# Side-chain edits in a minibinder against an intradiol ring-cleavage dioxygenase domain

The target was an intradiol ring-cleavage dioxygenases domain-containing protein from the Bacteroidota/Chlorobiota group.

Target sequence: MDRKKFLMTASLAAFSISACAHVKIEGESGKIEEGEGEAGFIGECATSSDILGPFYRANAPERSDLTFAGLKGSVVEVKGRVLGIDCITPVENAVVEIWHCNTEGEYDNDSSEYRHRGSQTTSKTGEYSFKTILPGKYLNGKLYRPAHIHFLVTSPTSQQLVSQLYFMGDPHIAKDPWASQEKARERIRPVVLEDVNGNLVVNLDIFTSPIEE

Starting binder: MKTEEEMKEEIIRHLLKQLEKVIPAVATDEEVREFYRKKFEKMTFEELHEMAAEIYREWLRRQ

Predicted complex (target, then binder):
């Protein structure tokens, strides 16, 4: 092994070892101590985290309308507010980013169009809204993942939140390693048909956690 | 719909692309890229999902 390859391999091995050790520790026993104590205080409403998934792309364009001409799928408005540790106060200047696959379960991993990806910065109302489509399912190993929208929320005052939005009634939720978790229940949302325009709407309020010291 | 193997290949390809952002040699040195590809090929889907999160966290640390 030449010196260049050795130095690169040694550095990368330290990185890889850390990731593997982390995974092993979390999967070690059948009983995991949930630190979910009596939580009646500020932060009890905090939206739970979920996995990032393998398909995140940085630098998604700032836009609320992710649709385009010829796009297949059921158009849906995904909306809500980003709220603070008191569960009531809107969070201004939170960046809400989403990404999801198309109706065929395919992610746009390469194009400069960043299809099905976008971000918004909240104003004083904490409101966000994306016009997009309901994503399809995709095969993860031997099981389909349920339809889901990834979201990432960053603000000056809160921990970064990485999580997923799921849709009520999806038959793949029950066996999914992530959507079937108890903490995911709050993120399984109904798809509601608005009477007047026939638009599909999904509401998700996102409750931030304070930055830990 | 992609098969299990096709989906795993797509995940690995994307992870290598993200890894370039933290380890530039993955983009420029074929031996380094192949080392990581083989490593990812031995992983389960759950391990690949955890790897995605670790690569992302490392990228954040370097910002």
């Amino acid at each position: 092994m030449d010196r260049k390859k050795f130095l690169m391999t040694a550095s990368l091995a330290a990185f890889s070892i850390s990731a593997c050790a982390h995974v092993k520790i979390e999967g070690e026993s059948g009983k995991i101590e949930e630190g979910e104590g009596e939580a009646g205080f500020i932060g009890e409403c905090a939206t739970s985290s979920d996995i990032l998934g393998p398909f995140y792309r940085a630098n998604a364009p700032e836009r609320s309308d992710l649709t385009f001409a010829g796009l297949k799928g059921s158009v849906v408005e995904v909306k809500g507010r980003v709220l603070g540790i008191d569960c009531i106060t809107p969070v201004e200047n939170a960046v809400v980013e989403i990404w999801h696959c198309n109706t065929e379960g395919e992610y746009d991993n390469d194009s400069s169009e960043y299809r099905h990806r976008g971000s918004q910065t909240t104003s004083k109302t904490g409101e966000y809204s994306f016009k997009t489509i309901l994503p399809g399912k995709y095969l993860n190993g031997k099981l389909y993942r349920p339809a889901h929208i990834h979201f990432l929320v960053t603000s000056p005052t809160s921990q970064q939140l990485v999580s997923q939005l799921y849709f009520m009634g999806d038959p793949h939720i029950a066996k999914d390693p992530w959507a079937s978790q108890e903490k995911a229940r709050e993120r399984i949302r109904p798809v509601v048909l608005e009477d007047v325009n026939g638009n599909l709407v999904v509401n998700l309020d996102i409750f931030t956690s304070p930055i830990e010291e | 719909m992609k098969t299990e193997e096709e989906m795993k290949e797509e995940i690995i390809r994307h992870l290598l692309k993200q890894l370039e952002k933290v380890i530039p040699a993955v983009a420029t040195d074929e031996e380094v890229r192949e080392f990581y590809r083989k490593k990812f090929e031995k992983m389960t889907f759950e391990e690949l999902h955890e790897m995605a999160a670790e690569i992302y966290r490392e990228w954040l640390r370097r910002q």

All structures and binding changes described here were computed, not observed experimentally.

## Step 1: Ala25Leu

Binder Ala25, in helix 2, had no consistent contact with the target. According to the prediction, Ala25Leu bound worse than the baseline, the best design so far. No reliable complex emerged, and the contacts did not explain why.

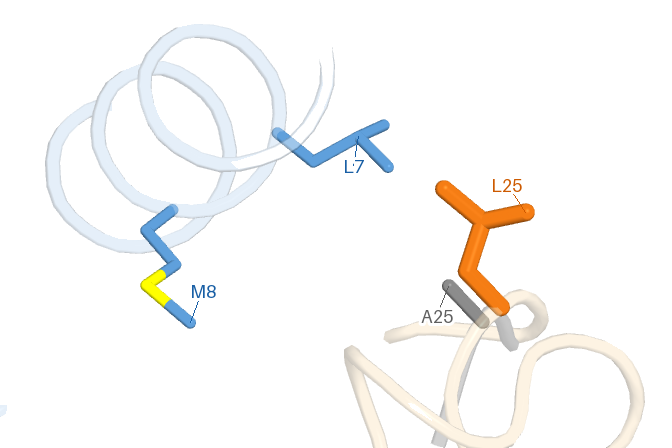
Ala25Leu near target Leu7 and Met8, with the old side chain gray, the new one orange and target residues blue. Throughout, dashed lines are the polar contacts of just the one model drawn; some don't hold up in repeat predictions, and the text doesn't count them.

## Step 2: Glu10Gln, Lys17Val and Gln18Tyr

In binder helix 1, Glu10 lay against target Phe55 and hydrogen-bonded to Asn109. Lys17 bonded to the target's Asn109 backbone and formed a salt bridge with Asp110, while Gln18 grazed target Tyr56. The variant was a far weaker predicted hit, with no dependable placement. Disrupted polar contacts may have been responsible.

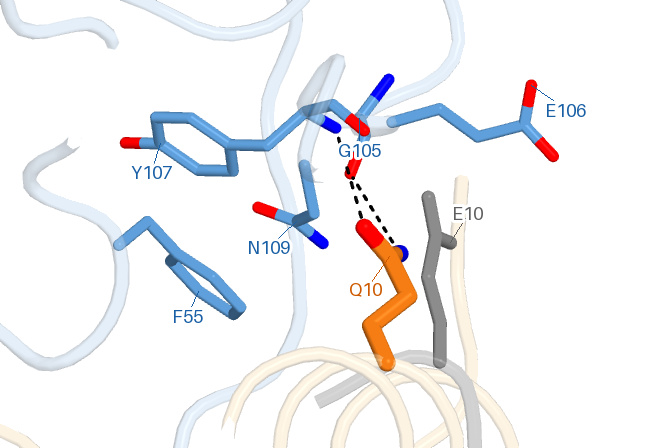
Glu10Gln with target Phe55, Glu106 and Asn109.

## Step 3: Val32Ile and Glu50His

Binder Val32 (helix 3) brushed target Met8, and Glu50 (helix 4) had no lasting partner. With these edits, recognition was expected to deteriorate. The binding geometry became uncertain, which such sparse contacts could not explain.

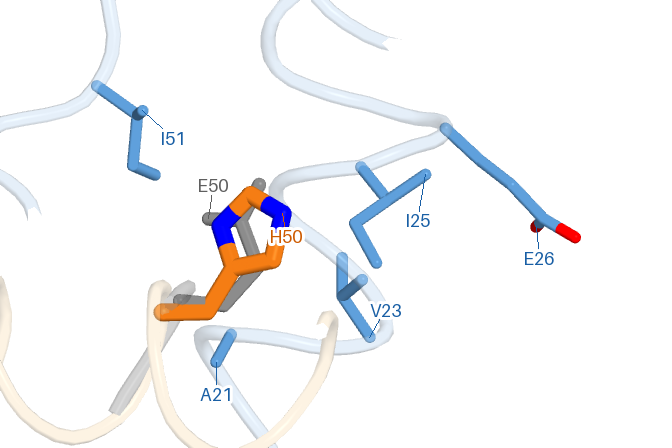
Glu50His near target Val23, Glu26 and Ile51.

## Step 4: Lys17Gly

This edit removed the binder side chain that engaged target Asn109 and Asp110. Predicted binding went down sharply, and the binder could not be placed reliably. Glycine cannot form a salt bridge and also tends to destabilize helices, so either effect could have contributed.

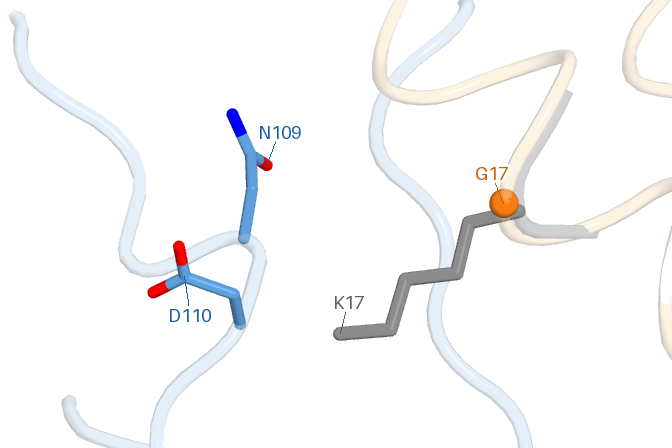
Lys17Gly with target Asn109 and Asp110.

## Step 5: Glu54Leu and Tyr56Lys

In binder helix 4, Glu54 rested on target Phe15, while Tyr56 packed against target Leu52 and Tyr56 and hydrogen-bonded to Gln160. In the model, the mutant looked like a large setback. No trustworthy complex remained, perhaps because a flexible, charged lysine suited this partly hydrophobic site poorly.

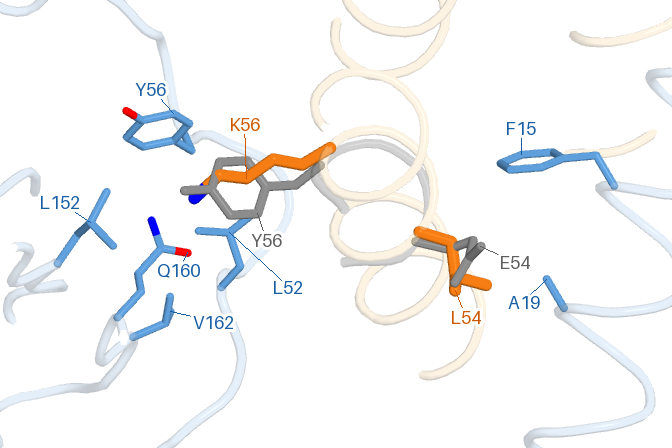
Tyr56Lys and Glu54Leu with target Phe15, Leu52, Tyr56 and Gln160.

## Step 6: Tyr56Met

Here binder Tyr56, the partner of target Leu52, Tyr56 and Gln160, was replaced alone. The model returned severely impaired binding. Its placement of the binder was again doubtful, suggesting that hydrophobicity could not substitute for a ring bearing a hydrogen-bonding group.

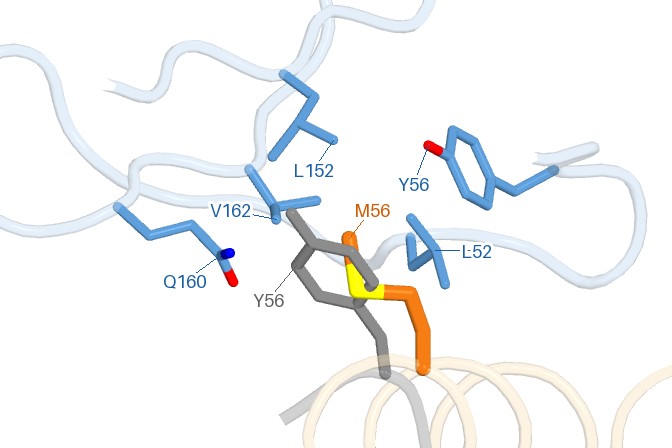
Tyr56Met with target Leu52, Tyr56 and Gln160.

## Step 7: Met7Arg and Ala53Ser

Binder Met7 (helix 1) lay against target Phe55 and Tyr138, and Ala53 (helix 4) made slight contact with target Leu52. The variant was predicted to bind better and became the baseline.

Arg7 still packed against Tyr138, but added a salt bridge with target Glu106 and hydrogen bonds to the target backbone at Gly105 and Leu139. Ser53 bonded to the Leu52 backbone. Both edits plausibly helped by satisfying exposed polar groups in target loops, although neither was tested alone. The binder also shifted: its Lys2 paired with Glu106, its Glu10 came near that like charge, and its Arg13 and Lys17 lost their salt bridges to target Asp110.

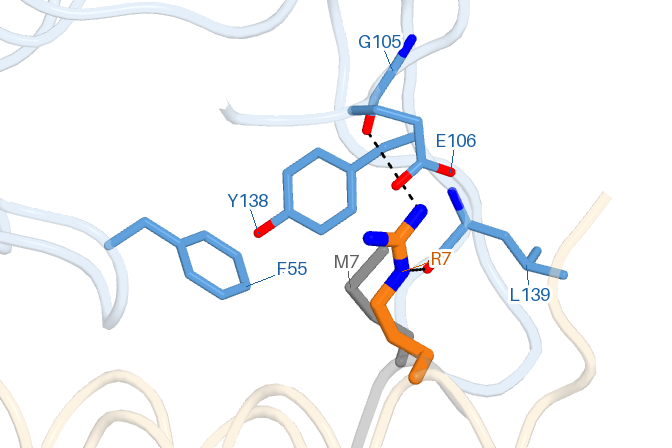
Met7Arg with target Gly105, Glu106, Tyr138 and Leu139.

## Step 8: Ile55Ala and Glu58Leu

In binder helix 4, Ile55 skimmed target Phe15 and Glu58 leaned on it. This binder was a much weaker computed hit than the baseline. It had no well-defined position, possibly because shortening Ile55 loosened the packing around the helix.

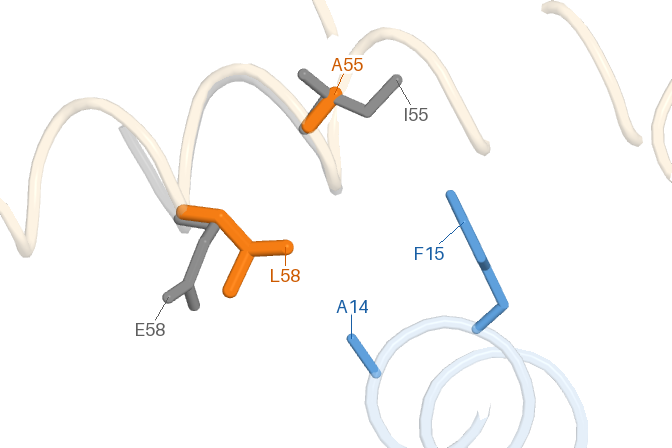
Glu58Leu and Ile55Ala with target Ala14 and Phe15.

## Step 9: Lys2Phe, Glu10Asn and Asp29Asn

Binder Lys2, in the N-terminal loop, was paired with target Glu106. Glu10 sat on target Phe55 near that same charge, and the binder's loop residue Asp29 had no steady partner. Recognition was predicted to deteriorate greatly.

Phe2 and Asn10 made only glancing contacts, and Asn29 remained unengaged. As the binder moved, Arg7 also lost its salt bridge. Leaving Glu106 without positive partners probably outweighed any relief from repulsion.

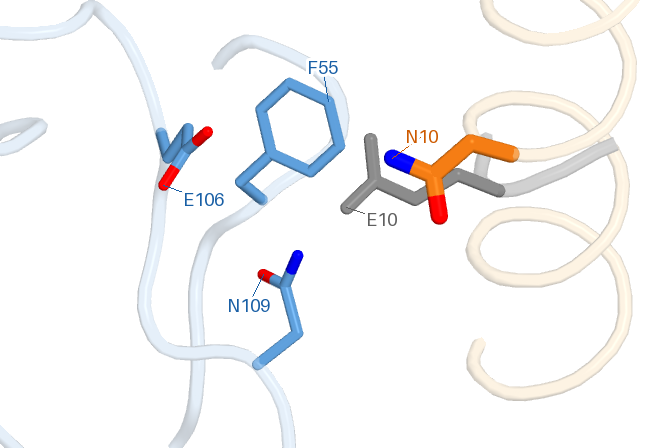
Glu10Asn with target Phe55, Glu106 and Asn109.

## Step 10: His49Asn and Tyr56Ile

In binder helix 4, His49 nestled against target Ile51, Pro54 and Trp178, while Tyr56 contacted target Leu52 and bonded to Gln160. Modelled binding fell steeply.

Asn49 gained a hydrogen bond to target Asn140 but lost Pro54. Ile56 found nonpolar contacts but could not bond to Gln160, and the displaced binder lost its salt bridges to target Glu106. The loss of either ring may have unseated the helix.

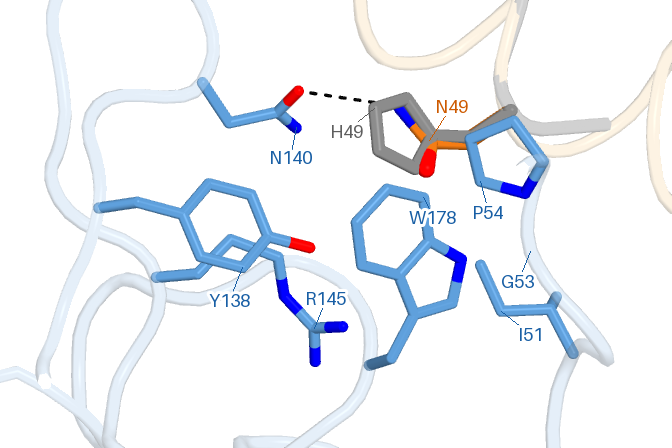
His49Asn with target Ile51, Pro54, Asn140 and Trp178.

## Step 11: His14Asn, Val32Leu and Met51Phe

Binder His14 (helix 1) lay against target Phe55 and hydrogen-bonded to Asn109, whereas binder Val32 and Met51 (helix 4) had no persistent target contacts. The mutant looked like an improvement in the prediction and was carried forward.

Asn14 kept the Asn109 bond and added one to the backbone of target Pro54, against which binder Leu15 now packed. Leu32 only grazed target Leu7, Phe51 stayed unengaged, and Arg7 lost its salt bridge. The compact amide may have fitted the loop better, but its contribution was not isolated.

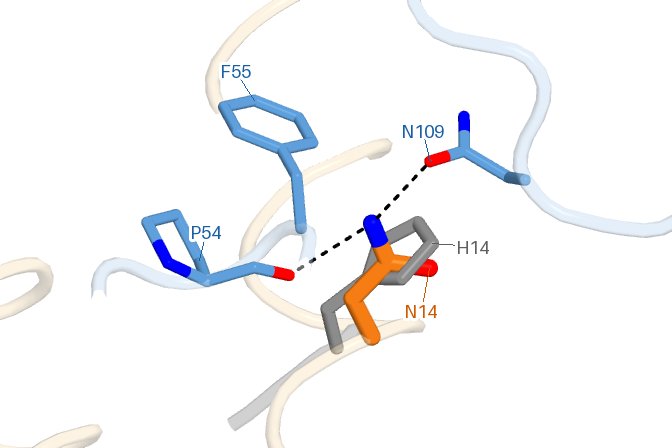
His14Asn with target Pro54, Phe55 and Asn109.

## Step 12: Glu4Leu, Phe35Tyr and Glu50Ile

Binder Glu4 (helix 1) rested on target Gly141, Phe35 (helix 3) had no regular partner, and Glu50 now hydrogen-bonded to target Trp178. The calculation indicated impaired binding. Leu4 additionally reached target Leu139 and Tyr35 met target Met8, but Ile50 only brushed Ile51 and Trp178. The added packing apparently did not repay the lost hydrogen bond.

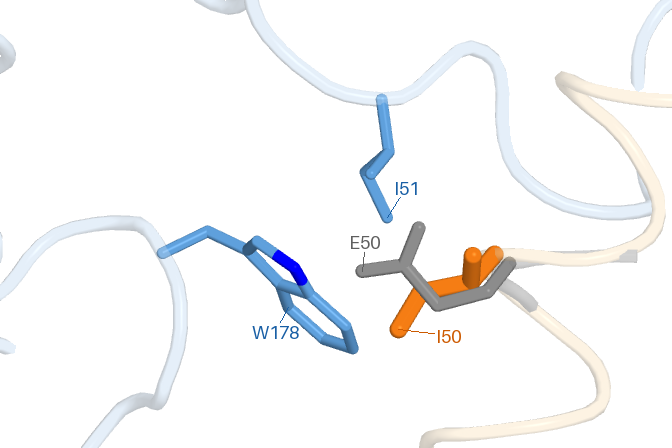
Glu50Ile with target Ile51 and Trp178.

## Step 13: Glu4Gln, Glu31Asp and Leu32Ile

Binder Glu4 contacted target Gly141, while in helix 3 Glu31 was unengaged and Leu32 skimmed target Leu7. The variant was predicted to bind about as well as the baseline, which was retained. Gln4 bonded to the target backbone at Leu139 and Gly141, and neither Asp31 nor Ile32 held a contact. The new bonds may merely have replaced bonds to water.

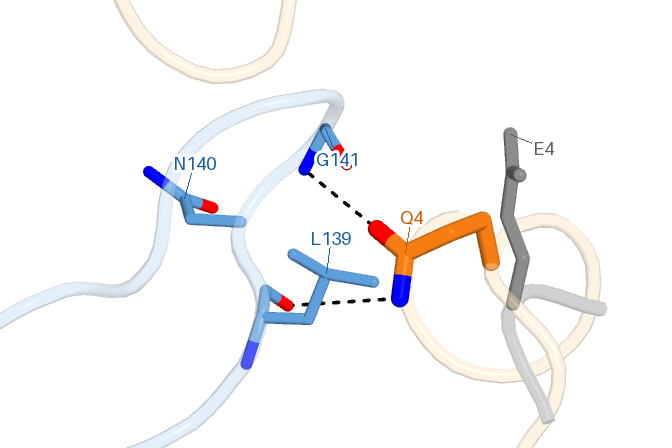
Glu4Gln with target Leu139, Asn140 and Gly141.

## Step 14: Glu10Met, Lys17Phe and Glu50Tyr

Binder Glu10 lay on target Phe55 and bonded to Asn109, Lys17 lightly touched target Asn109 and Asp110, and Glu50 bonded to target Trp178. The result was a far weaker predicted hit, without a credible bound arrangement. Replacing these charged residues with more hydrophobic ones probably sacrificed useful hydrogen bonds.

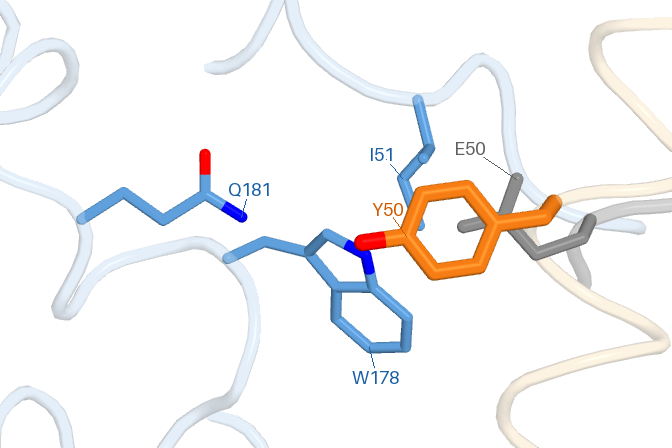
Glu50Tyr with target Ile51, Trp178 and Gln181.

## Step 15: Tyr56His

Binder Tyr56 packed against target Leu52, Gln160 and Val162 and hydrogen-bonded to Gln160. With this edit, recognition was expected to improve, and the variant became the baseline.

His56 kept the Leu52 packing and the Gln160 bond but no longer reached Val162. Unlike lysine, methionine or isoleucine, histidine preserved a flat ring capable of hydrogen bonding. Its smaller size may have eased the fit, although the contacts alone did not explain the gain.

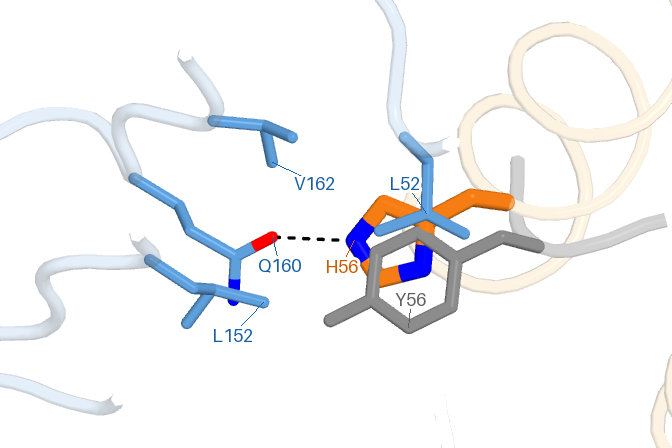
Tyr56His with target Leu52, Gln160 and Val162.

## Step 16: Asp29Ser and Tyr36Trp

Binder Asp29 lacked a stable target contact, and Tyr36 (helix 3) grazed target Thr9. Predicted binding stayed roughly level, so the baseline stood. Ser29 remained unengaged and Trp36 settled against target Ala13, a contact that seemingly added little.

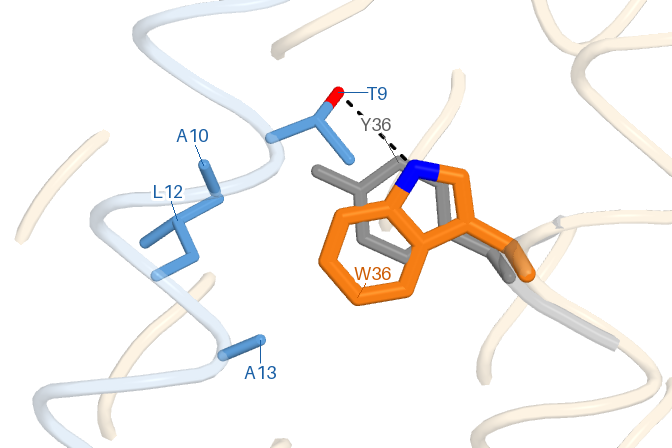
Tyr36Trp with target Thr9, Leu12 and Ala13.

## The final design and the target's preferences

The best design came from step 15 and carried Met7Arg, His14Asn, Val32Leu, Met51Phe, Ala53Ser and Tyr56His. It was predicted to bind far better than the starting binder, with a confidently modelled interface.

Final binder: MKTEEERKEEIIRNLLKQLEKVIPAVATDEELREFYRKKFEKMTFEELHEFASEIHREWLRRQ

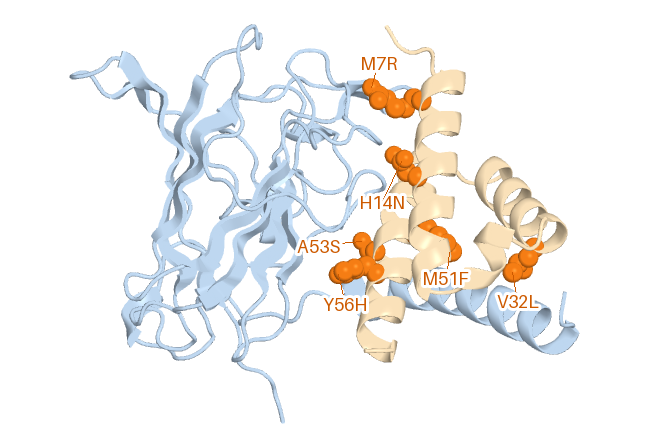
The final complex, with the target pale blue, the binder pale orange and side chains differing from the start as orange spheres.

The predictions favored an interface carried by binder helices 1 and 4, which gripped the target loop from Ile51 to Phe55. In helix 1, hydrophobic Ile11 and Leu15 covered target Pro54, while Glu10 and Asn14 bonded to target Asn109. Long, positively charged Lys2 and Arg7 suited target Glu106 and the Gly105 backbone, respectively.

In helix 4, the clearest preference was for a hydrogen-bonding ring at position 56, best histidine, facing target Leu52 and Gln160. The favored designs also had a His49 ring against target Pro54 and Trp178, a Glu50 acceptor for Trp178, and a small Ser53 hydroxyl for the Leu52 backbone, though these were only varied in combination.

The predictions disfavored glycine at binder position 17, non-aromatic residues at 56, and combinations that exchanged polar anchors for hydrophobic bulk. Extra contacts from binder positions 4, 35 and 36 came with no net predicted gain.